# Variants of a minibinder against RimI

## The starting interface

The starting design was a 91-residue minibinder that lay with two helices and its C-terminal tail against the ribosomal protein S18 acetylase RimI from Alphaproteobacteria. Nothing was measured in a lab: the structures were predicted, and each effect was judged by a computed score for the interface.

Target sequence: MKNTQNIQLRPATPDDVEPLTALSYKTIRVKYPDIIGADMVEGYIASGAVPQYYRDRNTFTRVAVLDGEVIGACALRGNAVDLMMVTLDHHRSGVGSALLSEAETILFADHGEISLESFRDNRQAVDFYAKHGWVMQEAFTDPDYGIAMVRMTKQRKD

Starting design: MKRKVEIEIRRDPDDPDSYILDVFVEGEEEPVLVLGLTEEEAERLRRHHENTRNFLQAQLNRSSFEEFVKNLRRMVRFFIMFLENGPAPGS

A model of the two together, with the target as the first chain:
Amino acid sequence: MKNTQNIQLRPATPDDVEPLTALSYKTIRVKYPDIIGADMVEGYIASGAVPQYYRDRNTFTRVAVLDGEVIGACALRGNAVDLMMVTLDHHRSGVGSALLSEAETILFADHGEISLESFRDNRQAVDFYAKHGWVMQEAFTDPDYGIAMVRMTKQRKD
Amino acid sequence: MKRKVEIEIRRDPDDPDSYILDVFVEGEEEPVLVLGLTEEEAERLRRHHENTRNFLQAQLNRSSFEEFVKNLRRMVRFFIMFLENGPAPGS
């Protein structure tokens, strides 16, 4: 059982790029080979796109810190949760819920409807968002790459 | 030992709102992929030219040339879709 009482949420800084990249590589290598294939995973990692993402999105990213370690992040774009990433050791510990709650507060300040996209076959993620009141809107499979995606939305409570 | 991958993005001469991605592999006289792009897709790829080239290079390094060419359109479409989007793992 993991205790969420000591989790601090803060804006990302440039110093977070390296630990967020490492967290992402570990998570991607574990979760995504069965969704997009191992070769796609290793190519994506070799591309350098992950650290570039965290550099480019730094000011739109919130991080979760426990005992001085970055253990998760949530990045926003427009009306969307663009990224949600929690270290595997802290799944089901409330870190994802804390990051999502903060993201919803930020996004609903300016938007009546907020959105996200997820791999359909990442069932843990889809179930997590549904548990937090996000509603599945559409699924699609791009005929070129064949990977199923879902878009989920949530409405601001007026 | 491993053949070099290069990419170029050019404006579609027949449609000023569209672009074309050419993918070249060392030793081939013609592009191994010619892919139509929207303006937004082209801008995304231009911002991330080296990441895109590195991705495709890594794929060629890990597969036969024949497998690379067979899957190339799918790999490019995947990368465009997730370029600038975060990896979206479960919480």

Binder helix 2 ran along the target from Asp39 to Ser47. Helix 3 set Phe78, Phe79, Met81 and Phe82 against a largely hydrophobic surface that included target Met40, Tyr44, Phe119 and Ile147. The tail reached target Tyr32 and the strand from Leu83 to Met85.

Each round was built on the best design so far and compared with it. Replacements were carried forward only where stated.

## Helix 3 and the start of the tail

Round 1 made F78H in helix 3, where the phenylalanine had rested on target Ile36, Met40 and Ile147. Predicted affinity fell. The histidine kept Met40 and Ile147 and reached target Tyr145 but lost Ile36, and the backbone of binder Glu84 lost its hydrogen bond to target Arg77. A polar ring probably suited this greasy patch poorly.

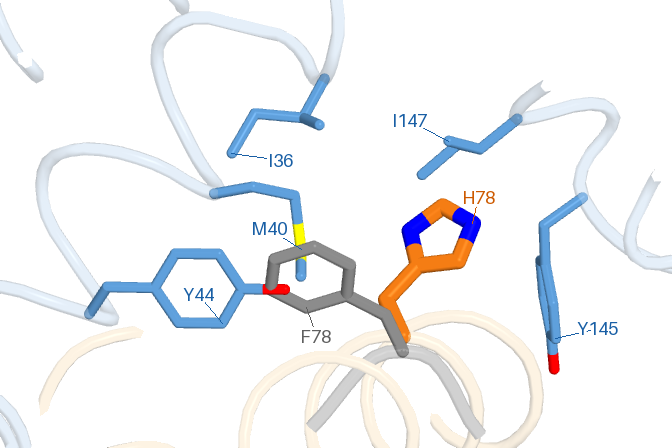
F78H beside target Ile36, Met40, Tyr145 and Ile147, with the old side chain in gray, the new one in orange and target residues in blue. In every panel, a dashed line is a polar contact in that particular model; only those that persist from model to model count as bonds in the text.

One turn further along, round 2 tried F82P, replacing a ring that had touched target Phe119 and Met149. Predicted binding was far weaker, and the variant could not be placed on the target with confidence. Proline lacks the amide hydrogen that a helix uses for its hydrogen bonds, so it likely distorted the end of helix 3.

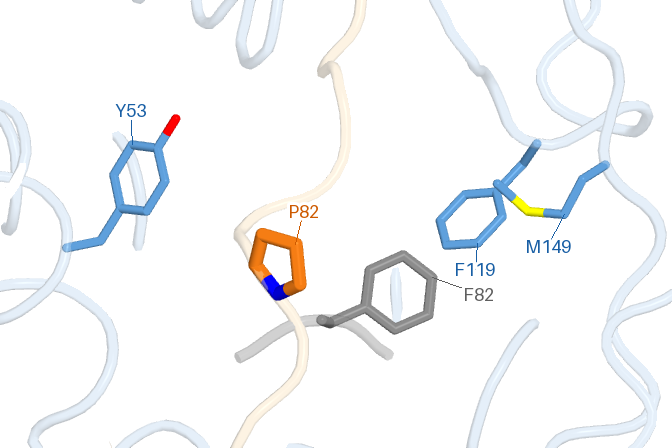
F82P with target Tyr53, Phe119 and Met149.

In round 3, N85D changed an asparagine at the end of helix 3 that had only grazed target Tyr44, Tyr53, Arg77 and Asp82. Predicted binding was essentially unchanged. The aspartate stayed in faint contact with the last three, perhaps too loosely for its charge to matter.

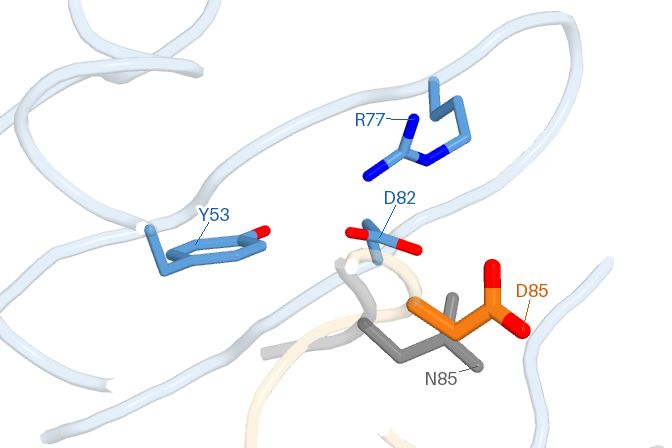
N85D near target Tyr53, Arg77 and Asp82.

Round 4 moved to the tail with P89N, where the proline had lain against target Met84 and Met85. Computed binding stayed about level. The asparagine hydrogen-bonded to target Tyr129 and, through its backbone, to Tyr32 and Asn122, while binder Ser91 lost target Gln124 and Phe128. The new polar contacts may simply have offset those given up.

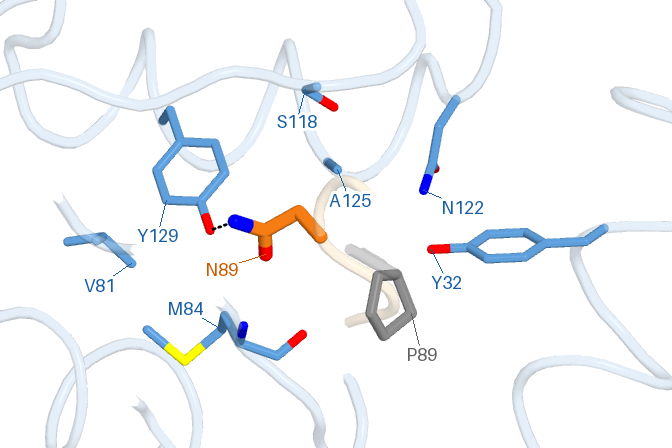
P89N among target Tyr32, Met84, Asn122 and Tyr129.

Back in helix 3, round 5 made R77K at a binder arginine that had formed a salt bridge with target Asp144. Predicted affinity hardly moved. The lysine still touched Asp144 but without the bridge, which suggested that this ion pair contributed little.

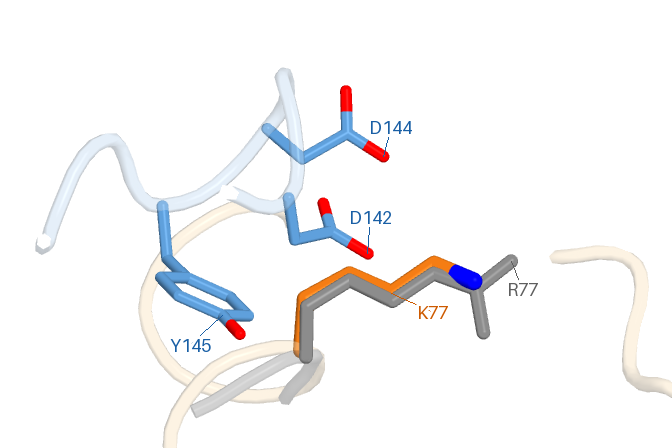
R77K opposite target Asp142, Asp144 and Tyr145.

## Around target Tyr32 and Tyr44

Round 6 introduced A88G in the tail, where the alanine backbone had hydrogen-bonded to target Tyr32. Predicted binding was improved, and the replacement was carried forward. The glycine only brushed Tyr32 and the nearby target strand, but binder Asn51, Phe82 and Pro87 gained contact with target Ala49, Tyr44 and Val50, respectively, while some other contacts lapsed. Removing the methyl group may have let the tail bend more freely and the helices settle.

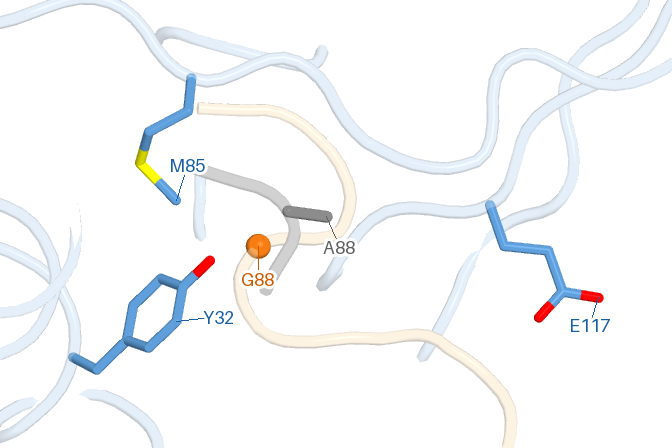
A88G with target Tyr32, Met85 and Glu117.

In round 7, G90L replaced a tail glycine that had skimmed several target residues, among them Tyr32, Met84, Asn122 and Tyr129. The variant was about equal by the score. The leucine also made only glancing contacts, so its added hydrophobic surface apparently found nowhere to bury itself.

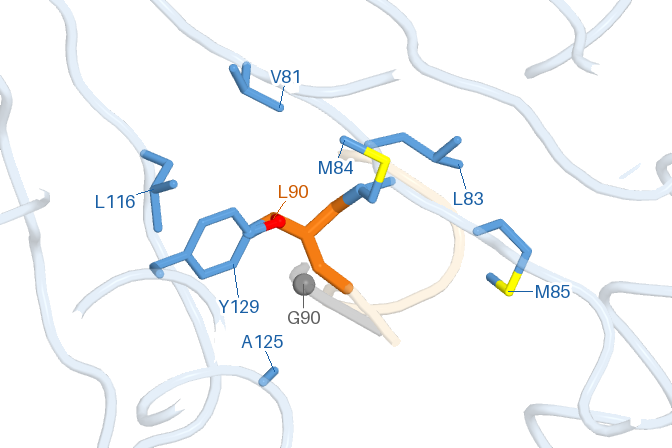
G90L near target Leu83, Met84, Met85 and Tyr129.

Round 8 tested F82L. In the best design so far, this helix 3 phenylalanine had touched target Tyr32, Ile36, Tyr44 and Phe119. Computed binding went up, and Leu82 was kept alongside Gly88. The leucine rested on Tyr44 alone, while binder Arg73 and Glu84 formed salt bridges with target Asp144 and Arg77, respectively. A smaller hydrophobic residue that, unlike proline, favors a helix may have let helix 3 seat more comfortably.

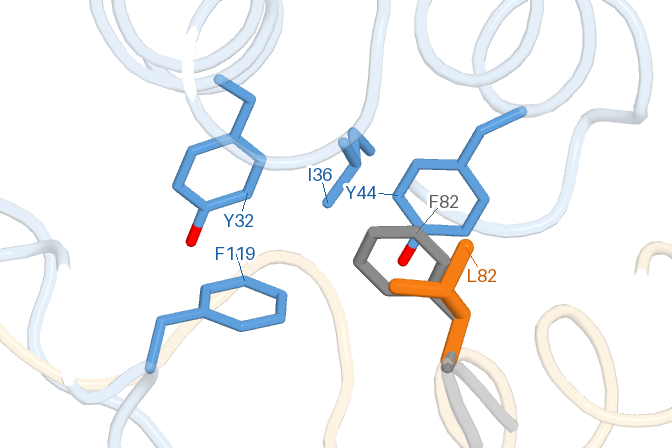
F82L among target Tyr32, Ile36, Tyr44 and Phe119.

## The two helices and their charged edges

Round 9 combined N51E, R62Y and R73Y. In helix 2, Asn51 had hydrogen-bonded to the backbone of target Ser47 and touched Ala49, and Arg62 had paired with target Asp39 and leaned on Glu42. In helix 3, Arg73 had paired with target Asp144. Predicted affinity fell sharply.

Glu51 touched target Ala49 and Gln52 without the hydrogen bond, Tyr62 found no stable partner, and Tyr73 hydrogen-bonded to Asp144. Removing positive charges and adding a negative one probably suited these acidic parts of the target badly, although no single replacement could be blamed.

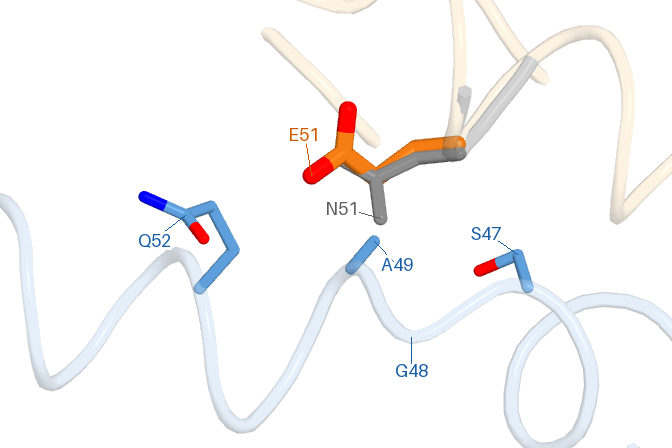
N51E beside target Ser47, Gly48, Ala49 and Gln52.

Round 10 made L82P, L83E and E84D in helix 3. Leu82 had rested on target Tyr44, and binder Leu83 had grazed target Ala49 and Arg57. Glu84 had made backbone hydrogen bonds to target Arg57 and Arg77 and a salt bridge to the latter. Predicted binding was greatly reduced, and no reliable placement emerged from which to read contacts. Given round 2, the proline was the likeliest cause, though the other replacements may have contributed.

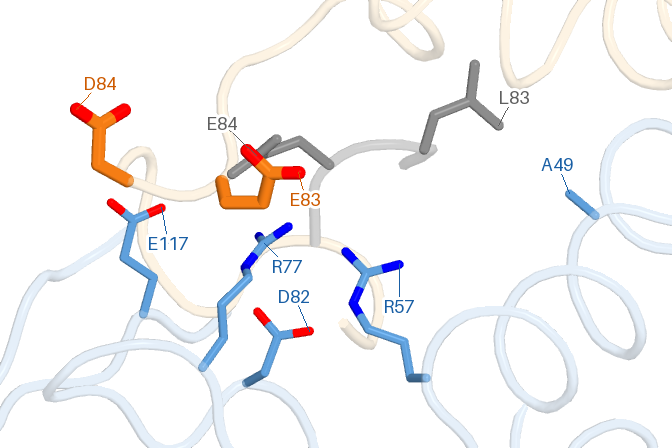
E84D and L83E, with the variant laid onto the earlier design's pose, near target Ala49, Arg57 and Arg77.

Round 11 brought together Q59Y, F78I and N85R. Gln59 in helix 2 had hydrogen-bonded to the backbone of target Asp39. Phe78 had contacted target Ile36, Met40, Phe119, Tyr145 and Ile147, and Asn85 had just reached target Asp82 and Glu117. Predicted binding was stronger, and all three were carried forward.

Tyr59 lay against Asp39, and Ile78 kept a hydrophobic hold on Met40, Tyr145 and Ile147. Arg85 formed a salt bridge with Glu117 and touched target Met149. A long, positive side chain reaching an acidic residue was a plausible source of the gain, but none of the three was tested alone.

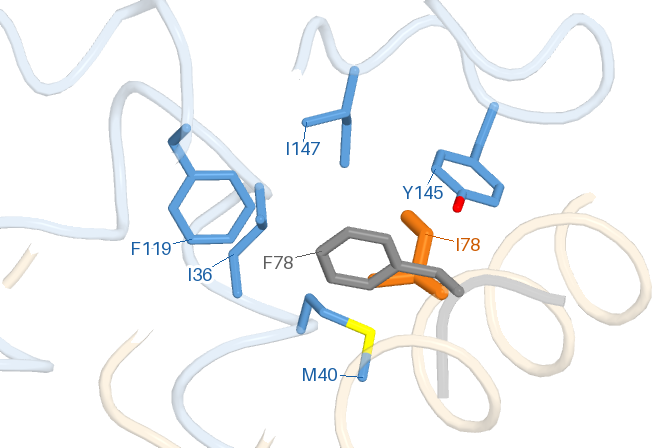
F78I against target Ile36, Met40, Phe119, Tyr145 and Ile147.

## The tail and the helix faces beside it

Round 12 placed S91Y at the binder's C-terminus, where the serine had lightly touched target Met84 and Ala125. Computed binding was much the same. The tyrosine made a backbone-to-backbone hydrogen bond with Met84 and nestled among target residues including Val86, Gln124 and Phe128. The contacts did not explain why this fuller fit brought no benefit.

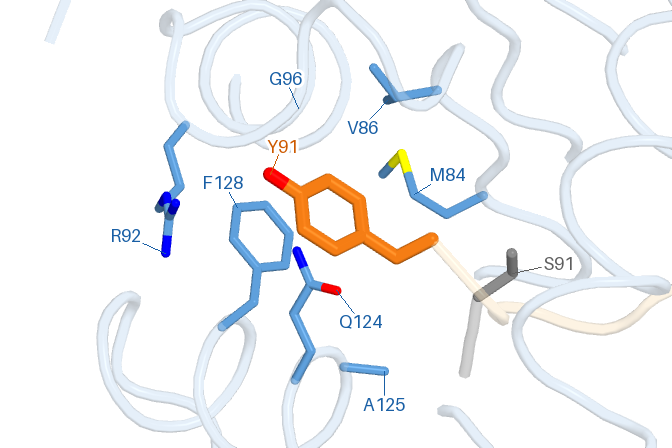
S91Y among target Met84, Val86, Gln124, Ala125 and Phe128.

Round 13 joined M81W in helix 3 with G88L and G90S in the tail. Met81 had lain on target Phe119 and Tyr145, while Gly88 had brushed target Tyr32 and Leu83 to Met85, and Gly90 had brushed target Asn122. The variant was inferior by the score.

Trp81 added target Ile147 and Met149, Leu88 met Tyr32 and Phe119, and the Ser90 backbone hydrogen-bonded to target Met84 and Asn122. However, binder Ile78 lost Ile147, and binder Arg74 lost its hydrogen bond to the Tyr145 backbone. The added bulk may have nudged helix 3 out of position, though each replacement's share was unknown.

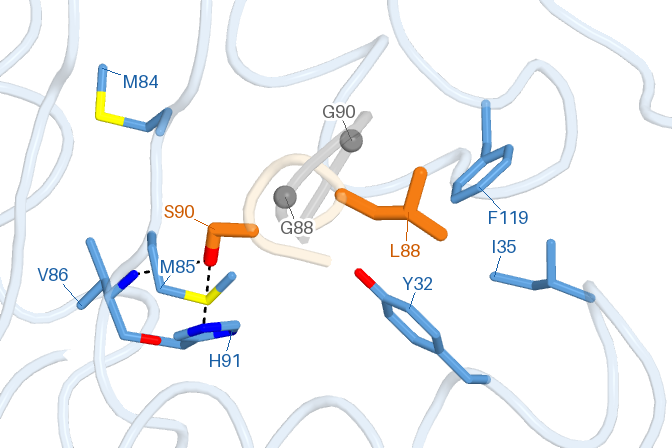
G90S and G88L, with the old binder laid onto the new pose, near target Tyr32, Met84 and Phe119.

In round 14, R74M replaced the helix 3 arginine that had leaned on target Tyr145 and hydrogen-bonded to its backbone. Predicted affinity held about steady. The methionine kept the contact without the hydrogen bond, suggesting that the bond was dispensable.

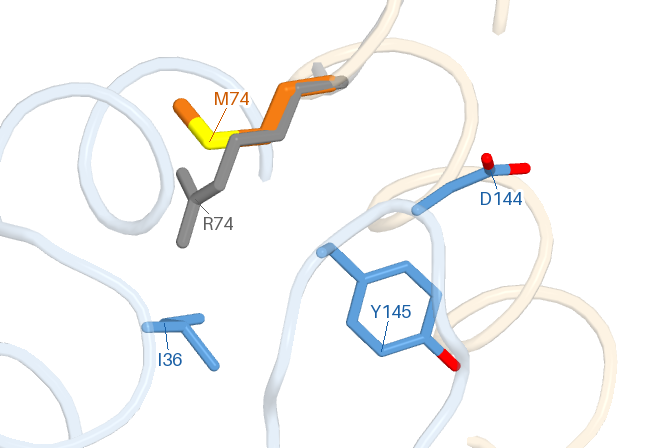
R74M beside target Ile36, Asp144 and Tyr145.

Round 15 tried G88Y at the tail glycine that had sat loosely by target Tyr32 and Leu83 to Met85. Computed binding went down. The tyrosine hydrogen-bonded to Tyr32 through its backbone and reached target Glu117, Ser118, Phe119 and Met149. Binder Pro87 and Arg74 lost their hydrogen bonds to target Tyr32 and Tyr145, respectively. Together with rounds 6 and 13, this suggested that small size or backbone freedom mattered more here than added contact.

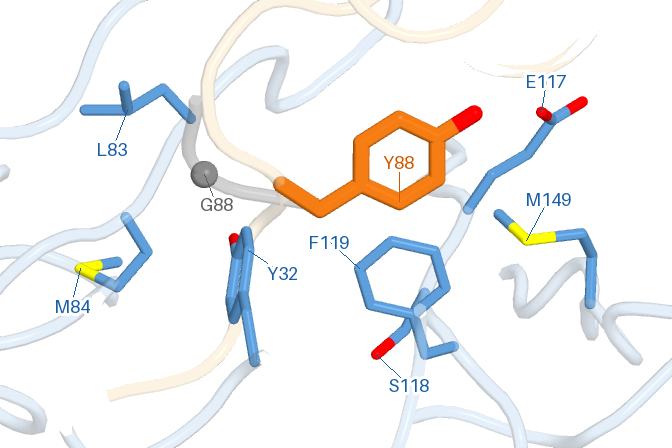
G88Y with target Tyr32, Glu117, Ser118, Phe119 and Met149.

Round 16 combined R62Y, F79I and R85H. Arg62 had paired with target Asp39 and touched Glu42, and Phe79 had covered target Met40, Tyr44 and Ser47. Arg85 had paired with target Glu117 and touched Met149. Predicted binding was much weaker.

Tyr62 again made no lasting contact, Ile79 kept only Tyr44, and His85 held Glu117 by a hydrogen bond in place of the salt bridge. Lost charge pairing and thinner hydrophobic cover may both have contributed, but their effects could not be separated.

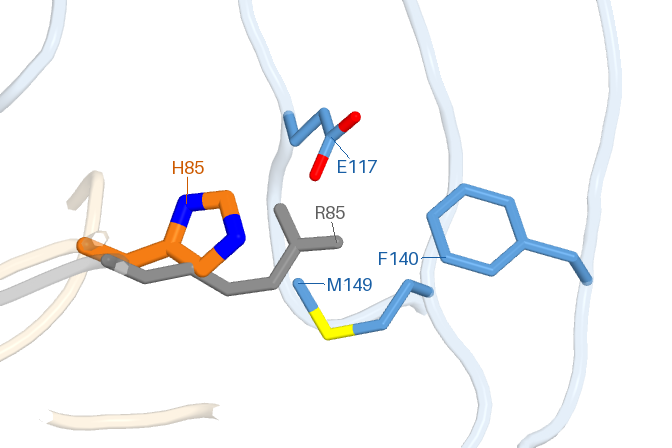
R85H near target Glu117, Phe140 and Met149.

## The whole interface

The best design overall came from round 11 and carried Q59Y, F78I, F82L, N85R and A88G. It was far superior to the start by the score, and its interface was predicted with confidence.

Final design: MKRKVEIEIRRDPDDPDSYILDVFVEGEEEPVLVLGLTEEEAERLRRHHENTRNFLQAYLNRSSFEEFVKNLRRMVRIFIMLLERGPGPGS

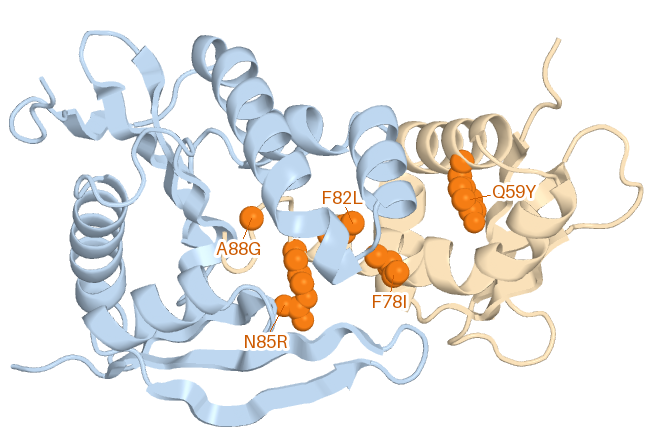
The final complex, with the target in pale blue, the binder in pale orange and the side chains that differ from the start as orange spheres.

The predictions favored a hydrophobic face on an unbroken helix 3, with binder Met75, Ile78, Phe79, Met81 and Leu82 covering target Met40, Tyr44, Phe119, Tyr145 and Ile147. Leucine was preferred to phenylalanine at position 82, and position 78 appeared to need a nonpolar side chain. Helix 2 added Phe55 against target Met40 and Tyr59 against target Asp39.

Around that core, the favored design placed binder Arg62 and Arg85 opposite target Asp39 and Glu117, and binder Asn51 on the backbone of target Ser47, although support for these came from combined replacements. In the tail, where binder Pro87 touched target Val50, Tyr53 and Leu83, the predictions preferred glycine at position 88. They were indifferent to the single replacements tried at binder positions 74, 77, 89, 90 and 91.

The binder changes they disfavored were proline at 82, histidine at 78, bulky side chains at 88, and the combinations that removed Arg62 from the target's acidic edge.